# Mutations in a nanobody designed against a DNA methyltransferase domain protein

The target is methylated-DNA-[protein]-cysteine S-methyltransferase DNA binding domain-containing protein.

Target sequence: MARKSWQEKLADDKDLPRVEKITDKMSKRWGEGTFVIPAPREVDEIMREVPEGKLITINQIRQILAKKHNATIACPITTGIFAWIAAHAAEEARAEGKKDITPWWRTLKTGGILNEKYPGGIERQKELLEKEGHKIIQKGKKYVVADFEKHLIQL

Starting nanobody, numbered sequentially along the chain: EVQLVESGGGLVQPGGSLRLSCAASGYTFDDLSFGWYRQAPGKGREFVAAIDWQGNTNYADSVKGRFTISRDNSKNTVYLQMNSLRAEDTAVYYCAARGLILKEFRYWGQGTQVTVSS

Predicted structure:
């Protein structure tokens, strides 16, 4: 079997989304309630909606998904992984000639931090953000959008 | 790519009824919020009705009590039931949609003509 493409990984829901109870050590830190493990495509759909000049963080995506699924929180691990898959799927589609791709560079880590695992690494995300008027500053080993909070999607 | 396709427009007599449909594709339908807008010749586009992804509805005063917006998520379709139609309801009716993030409608159909005439 050939390895799955990024677009195939994005389309593979594997019984997601799924809402589960917060148990064990998780409840110790996050309280009681539920968490949603989102489907990859619903993360992608949120990322697609971010207009030019605006930004979204992984934490905001989790907030949207928790509200959508009437869960206490969205899974802190899988949401970021699915955003990473969506970013690579978007560049795969662009390489195939598609023009209407997910604007993945507008998605940041919590704190407005660029993600080195996204296609082309920090340099590519920085370049795309700068084309949209953002300024990137280095804080230690991290690259951050200056004044990113002023440009966030208002939830 | 999100696509909205309106149907059900036509010619109807005053006092009559008409049901518009808007079929949506290219997005998870259940996550979309929808609106109907209309535009008469020489006038600006006017809000008619909206239904959010949770099913909450809102209407312009001019259509309240006469028009009903609804959605059928199993058919990926939004409806506008228009009763007690008047000449001033004559317009091109547009379906609009937005996702979970933005408050303004981003996606628009091509429109369907409704003409109310004796």
């Amino acid at each position: 079997m050939a390895r799955k493409s990024w677009q195939e990984k994005l389309a593979d829901d594997k019984d997601l989304p799924r809402v589960e109870k917060i148990t064990d050590k998780m409840s110790k830190r996050w309280g009681e309630g539920t968490f949603v493990i989102p489907a990859p495509r619903e993360v992608d759909e949120i990322m697609r909606e971010v207009p030019e000049g605006k930004l979204i963080t992984i934490n905001q995506i989790r907030q949207i998904l928790a509200k959508k699924h009437n869960a206490t929180i969205a899974c802190p691990i899988t949401t970021g992984i699915f955003a990473w898959i969506a970013a690579h799927a978007a560049e795969e589609a662009r390489a195939e000639g598609k023009k209407d791709i997910t604007p993945w560079w507008r998605t940041l880590k919590t704190g407005g931090i660029l993600n080195e695992k996204y296609p082309g690494g920090i340099e590519r995300q920085k370049e795309l953000l700068e084309k949209e008027g953002h300024k990137i500053i280095q804080k230690g080993k991290k690259y951050v959008v200056a004044d990113f909070e002023k440009h966030l999607i208002q939830l | 790519e999100v696509q909205l396709v309106e149907s059900g427009g036509g010619l109807v007599q005053p006092g009559g009824s008409l049901r518009l449909s808007c079929a949506a594709s290219g997005y998870t339908f259940d996550d979309l919020s929808f609106g109907w807008y209309r535009q008469a010749p020489g006038k600006g586009r006017e809000f008619v009705a909206a239904i959010d992804w949770q099913g909450n509805t809102n209407y312009a005063d001019s259509v309240k009590g006469r028009f009903t917006i609804s959605r059928d998520n199993s058919k990926n379709t939004v409806y506008l039931q228009m009763n007690s139609l008047r000449a001033e309801d004559t317009a091109v009716y547009y379906c609009a949609a937005r996702g979970l993030i933005l408050k303004e409608f981003r996606y628009w159909g091509q429109g369907t003509q409704v003409t109310v005439s004796s």

All structures and binding outcomes described here are computed, not measured.

## Y27W/D30T/I101V

In the binder's CDR1, Y27 rests against target E45 and E49, while D30 has no stable contact. In CDR3, I101 packs against target E49, V50, I64 and I153. The variant ranks higher and becomes the running best.

W27 additionally reaches target R48, plausibly through its larger ring. V101 exchanges target V50 and I64 for I46 and adds a backbone hydrogen bond to E49. T30 stays free, and binder D31 stops packing against target K68. No single mutation can be credited.

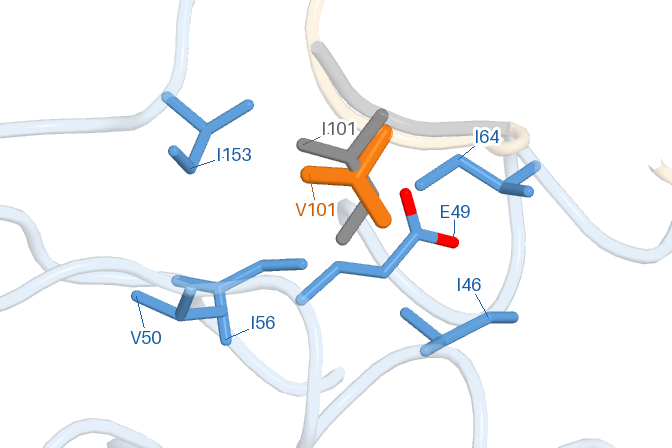
I101V, with the old side chain gray, the new one orange, and target I46, E49, V50, I64 and I153 blue. Each close-up shows one of several predicted models, with close polar atoms joined by dashes; the text goes by what most predictions agree on, which may be fewer bonds.

## G99N/L100Q/Y107L

Binder G99 and L100 hydrogen-bond through their backbones to target E49, which Y107 only grazes. L100 also lies against target I64 and K68. The result is a large predicted loss, and the mutations are dropped.

The variant cannot be placed reliably on the target. Polar glutamine may suit the surface around target I64 poorly, and binder position 99 may lack room for a side chain.

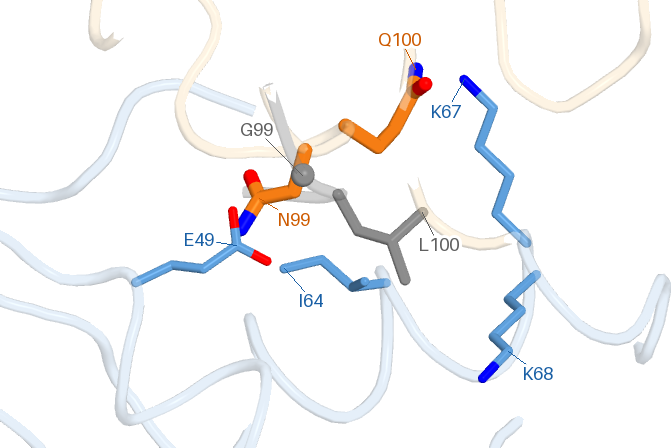
L100Q and G99N, overlaid on the earlier pose, with target E49, I64, K67 and K68.

## V101N/K103F/R106N

Binder V101 contacts target I46, E49 and I153, and K103 brushes target Q154 and L155. R106 hydrogen-bonds to the backbone of target E49 and leans on P51. Predicted affinity is far lower, so the running best stands.

No dependable binding mode emerges. A polar asparagine among isoleucines is a plausible cause, though its effect is not isolated.

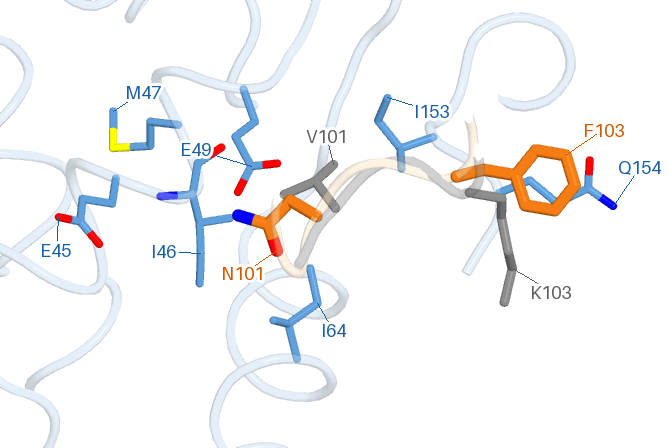
V101N and K103F, superimposed on the earlier pose, with target I46, E49, I64, I153 and Q154.

## N58E

N58, in the binder's CDR2, makes no lasting contact with the target. The ranking is essentially unchanged, and the mutation is not kept.

E58 also finds no partner, so the added charge is probably too distant to matter.

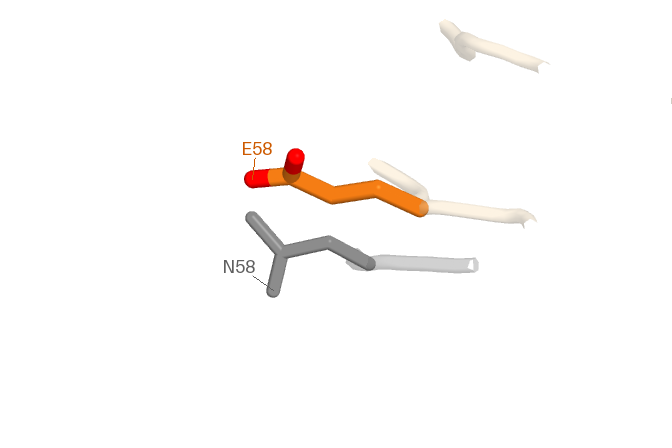
N58E, with no target residue near enough to be drawn.

## R106V

In CDR3, R106 hydrogen-bonds to the backbone of target E49 and rests on P51. Valine here is predicted to strengthen binding and joins the running best.

V106 has no persistent target contact, so the contacts do not explain the gain. The arginine's interactions appear dispensable, perhaps because immobilising and desolvating a long, charged side chain offsets their benefit.

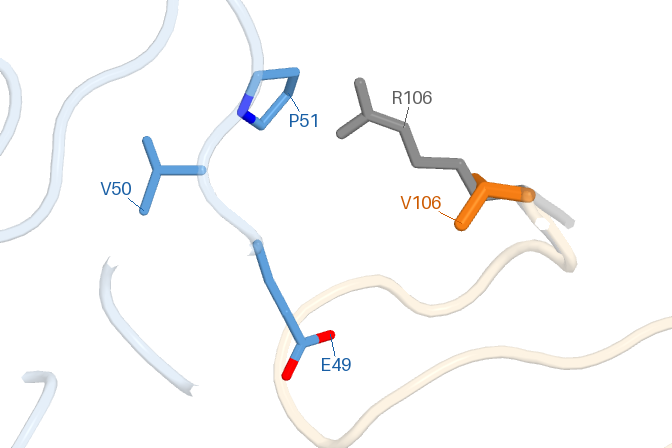
R106V beside target E49, V50 and P51.

## D31S

Binder D31 forms a salt bridge with target K68 but sits near the like charge of target E45. The serine variant is superior by the score and is carried forward.

S31 hydrogen-bonds to the same lysine. A neutral hydroxyl likely preserves a useful polar link while relieving repulsion from the target's acidic helix.

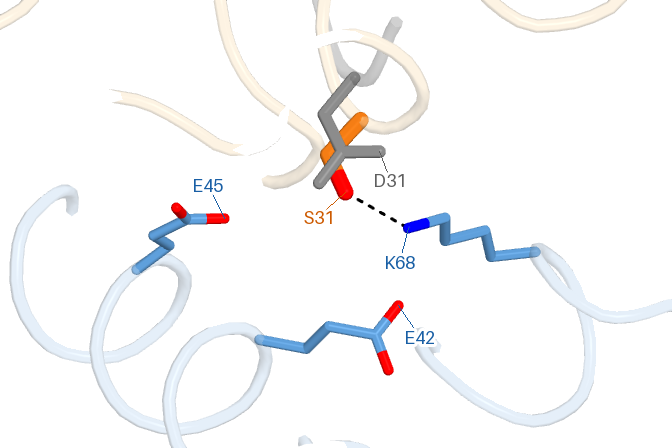
D31S with target E42, E45 and K68.

## G99F

The backbone of G99, in CDR3, hydrogen-bonds to target E49. With phenylalanine, the design ranks far lower, and glycine is retained.

The modelled complex is too uncertain to assign contacts. Since this is a lone mutation, the position itself is sensitive: the ring may crowd the target helix, or the loop may need a conformation that glycine adopts more easily.

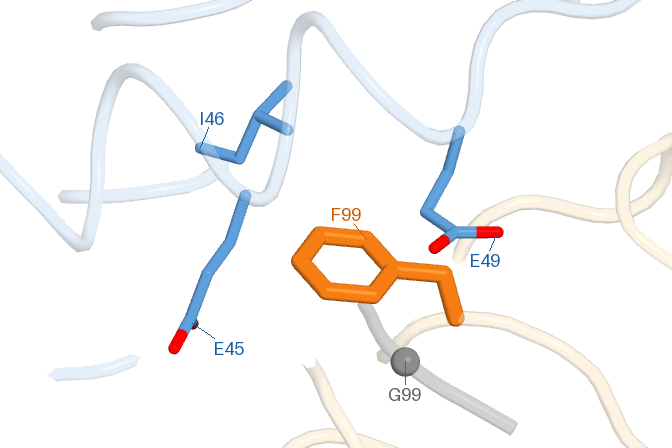
G99F with target E45, I46 and E49.

## S31K/V101Y/Y107R

Binder S31 and Y107 hydrogen-bond to target K68 and E49, respectively, while V101 sits against target I46, E49 and I153. Together the mutations are predicted to weaken binding greatly, and none is kept.

K31 forms a salt bridge with target E45, Y101 spreads across target E45, I46, E49, I64 and K68, and R107 has no stable partner. The binder shifts, and target E45 loses its packing with W27 and its hydrogen bond to the backbone of T28. The bulky tyrosine may displace the binder, at a cost the new contacts do not repay.

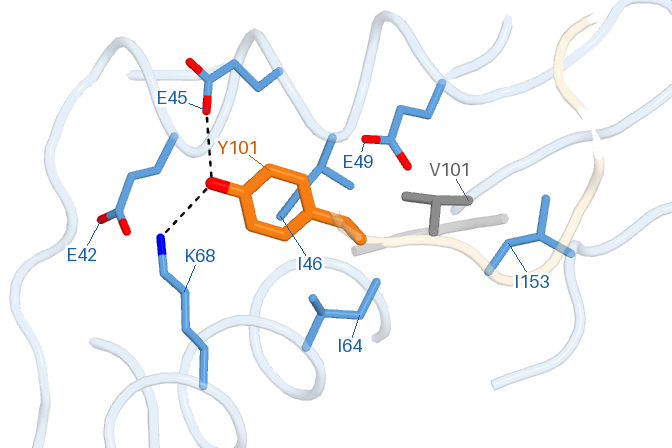
V101Y among target E45, I46, E49, I64, K68 and I153.

## S31T/R98N/K103G

Binder S31 hydrogen-bonds to target K68, whereas R98 and K103 only skim target E49 and Q154, respectively. A large predicted loss leaves the running best in place.

No trustworthy pose is obtained, and such light contacts hardly explain the loss. R98 and K103 may help shape CDR3, or the extra methyl of T31 may fit poorly.

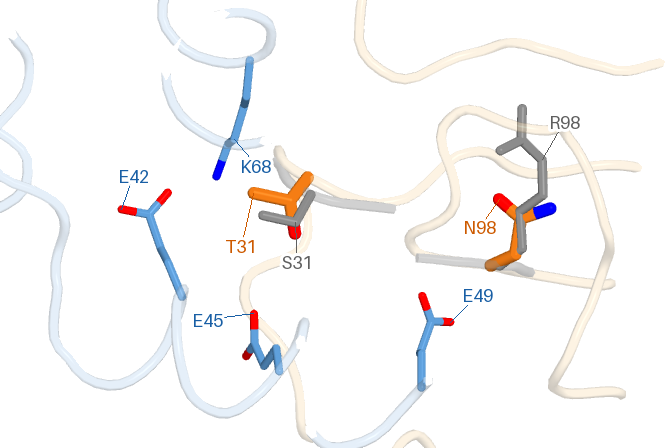
S31T and R98N, laid over the earlier pose, with target E42, E45, E49 and K68.

## W53Y

In CDR2, W53 lies against target K67 and K68. Predicted affinity is higher with tyrosine, which enters the running best.

Y53 keeps only the contact with K68, so added packing cannot account for the gain. The smaller ring may simply fit more comfortably along the lysine's aliphatic stem.

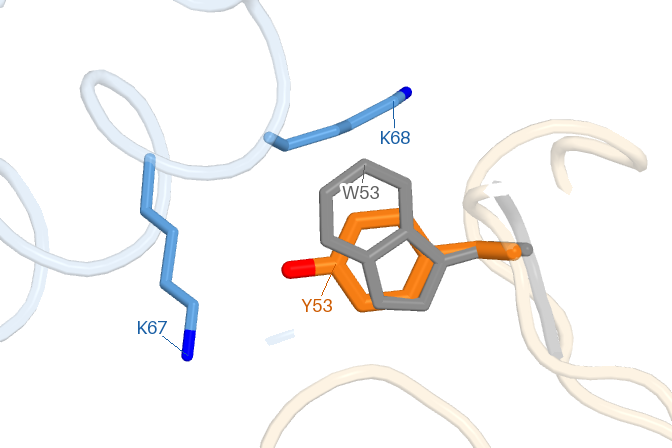
W53Y next to target K67 and K68.

## L100I/V101L/Y107W

Binder L100 packs against target I46, I64 and K68, and V101 against target I46, E49 and I153. Both backbones hydrogen-bond to E49, as does binder Y107. This variant ranks higher, and all three mutations are carried forward.

I100 keeps its predecessor's contacts, while L101 gives up target I46 and reaches V50 and I56. The backbone of binder L102 now bonds to target E49, as G99 loses its bond and W27 its packing there. W107 has no steady partner. Leucine may fill the hydrophobic patch more fully, although its contribution is not isolated.

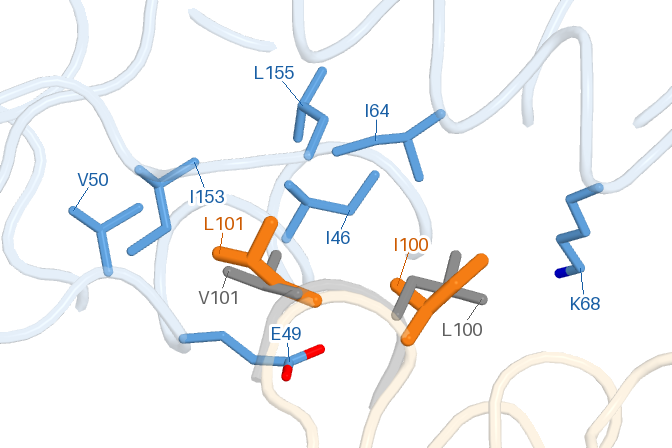
V101L and L100I with target I46, E49, V50, I64, K68 and I153.

## L102Y

Binder L102 engages target E49 through a backbone hydrogen bond. The tyrosine variant is inferior by the score and is set aside.

Y102 keeps the bond and also packs against E49. However, binder I100 loses target I46 and K68, and L101 loses target V50. The ring seems to gain its contact by unseating its neighbours.

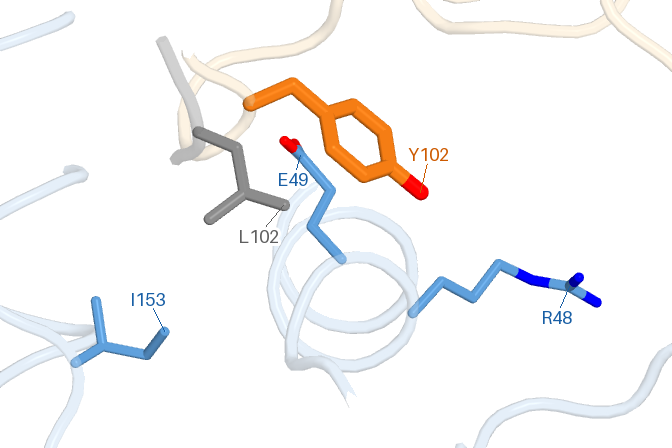
L102Y with target R48, E49 and I153.

## T28R

In CDR1, T28 hydrogen-bonds to target E45 through both backbone and side chain. Arginine makes predicted affinity far lower, so threonine stays.

R28 retains the backbone bond, forms a salt bridge with target D13 and lies along target A39, R41 and E45. Binder S31 and Q54 gain hydrogen bonds, but the threonine hydroxyl's bond is gone and I100 leaves target I46. Those losses, with repulsion from target R41, probably outweigh the additions.

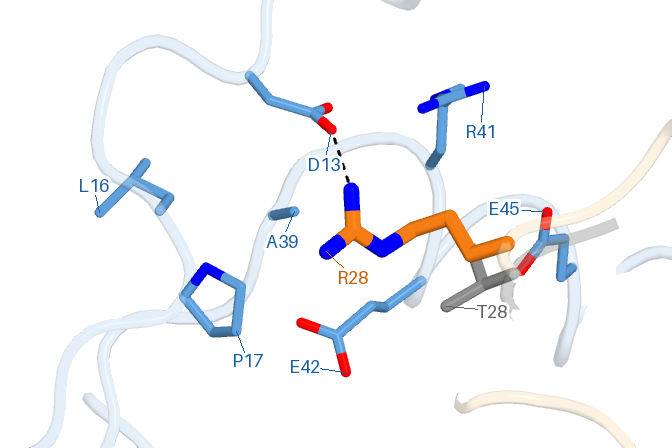
T28R among target D13, A39, R41, E42 and E45.

## I100L/L101A/L102Y

All three binder residues make backbone hydrogen bonds to target E49. I100 also touches target I46, I64 and K68, and L101 covers target E49, V50, I56 and I153. The variant ranks lower and is not adopted.

The backbone bonds survive, L100 keeps the same partners, Y102 meets target P51, and W27 regains target E49. A101, however, no longer reaches target V50, I56 or I153. The uncovered patch is a likely cost, though L102Y is also unfavourable alone.

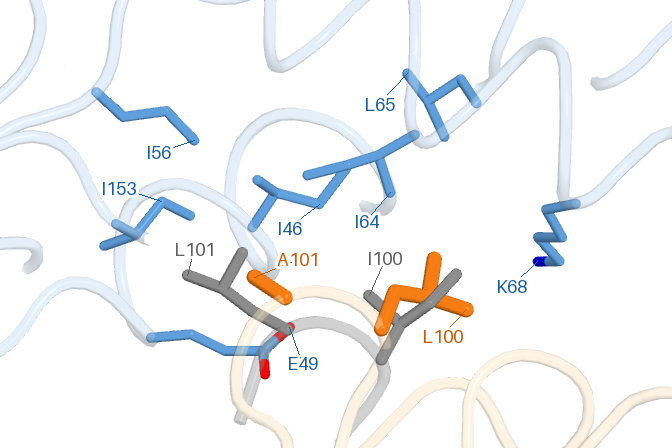
L101A and I100L with target I46, E49, I56, I64, K68 and I153.

## I100K/L101N/L102K

Binder I100 and L101 cover the hydrophobic surface formed by target I46, V50, I56, I64 and I153 and, like L102, bond to target E49 through the backbone. These mutations are predicted to weaken binding sharply and are discarded.

The variant has no reliable placement. Burying charged and polar groups on this surface would probably strip them of water with little compensation.

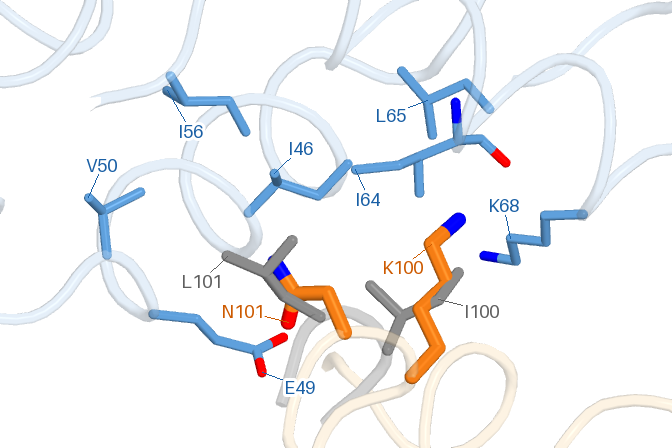
L101N and I100K, overlaid on the earlier pose, with target I46, E49, V50, I56, I64 and K68.

## What the target wants from a binder

The overall best design carries Y27W/D30T/D31S/W53Y/L100I/I101L/R106V/Y107W. It ranks far higher than the start, and its interface is predicted with confidence.

Final sequence: EVQLVESGGGLVQPGGSLRLSCAASGWTFTSLSFGWYRQAPGKGREFVAAIDYQGNTNYADSVKGRFTISRDNSKNTVYLQMNSLRAEDTAVYYCAARGILLKEFVWWGQGTQVTVSS

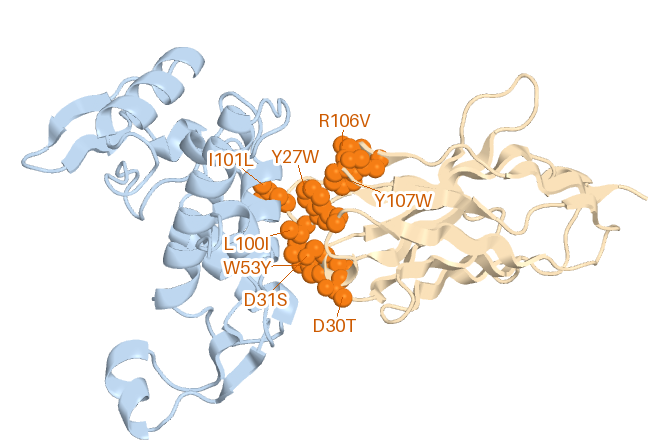
The final complex, with the target pale blue, the binder pale orange and side chains that differ from the start as orange spheres.

In CDR3, the predictions favour branched aliphatic side chains at binder positions 100 and 101, covering target I46, V50, I56, I64 and I153, while the backbone of residues 100 to 102 hydrogen-bonds to target E49. On either side, glycine is preferred at 99, and leucine over tyrosine at 102.

In CDR1, they favour a large aromatic at 27 against target E45 and R48, and threonine at 28 to hydrogen-bond to E45. Target K68 is met by the small, neutral hydroxyl side chains of binder T30 and S31 and by the ring of Y53. Binder positions 58, 106 and 107 need no stable target contact.

The predictions disfavour bulk at binder position 99, arginine at 28 and a negative charge at 31. On the weaker evidence of combined mutations, they also disfavour polar or charged residues at 100 and 101, and alanine or tyrosine at 101. Added contacts, even salt bridges, bring no predicted gain in the variants that disturb the hold on target E45 or the hydrophobic packing of CDR3.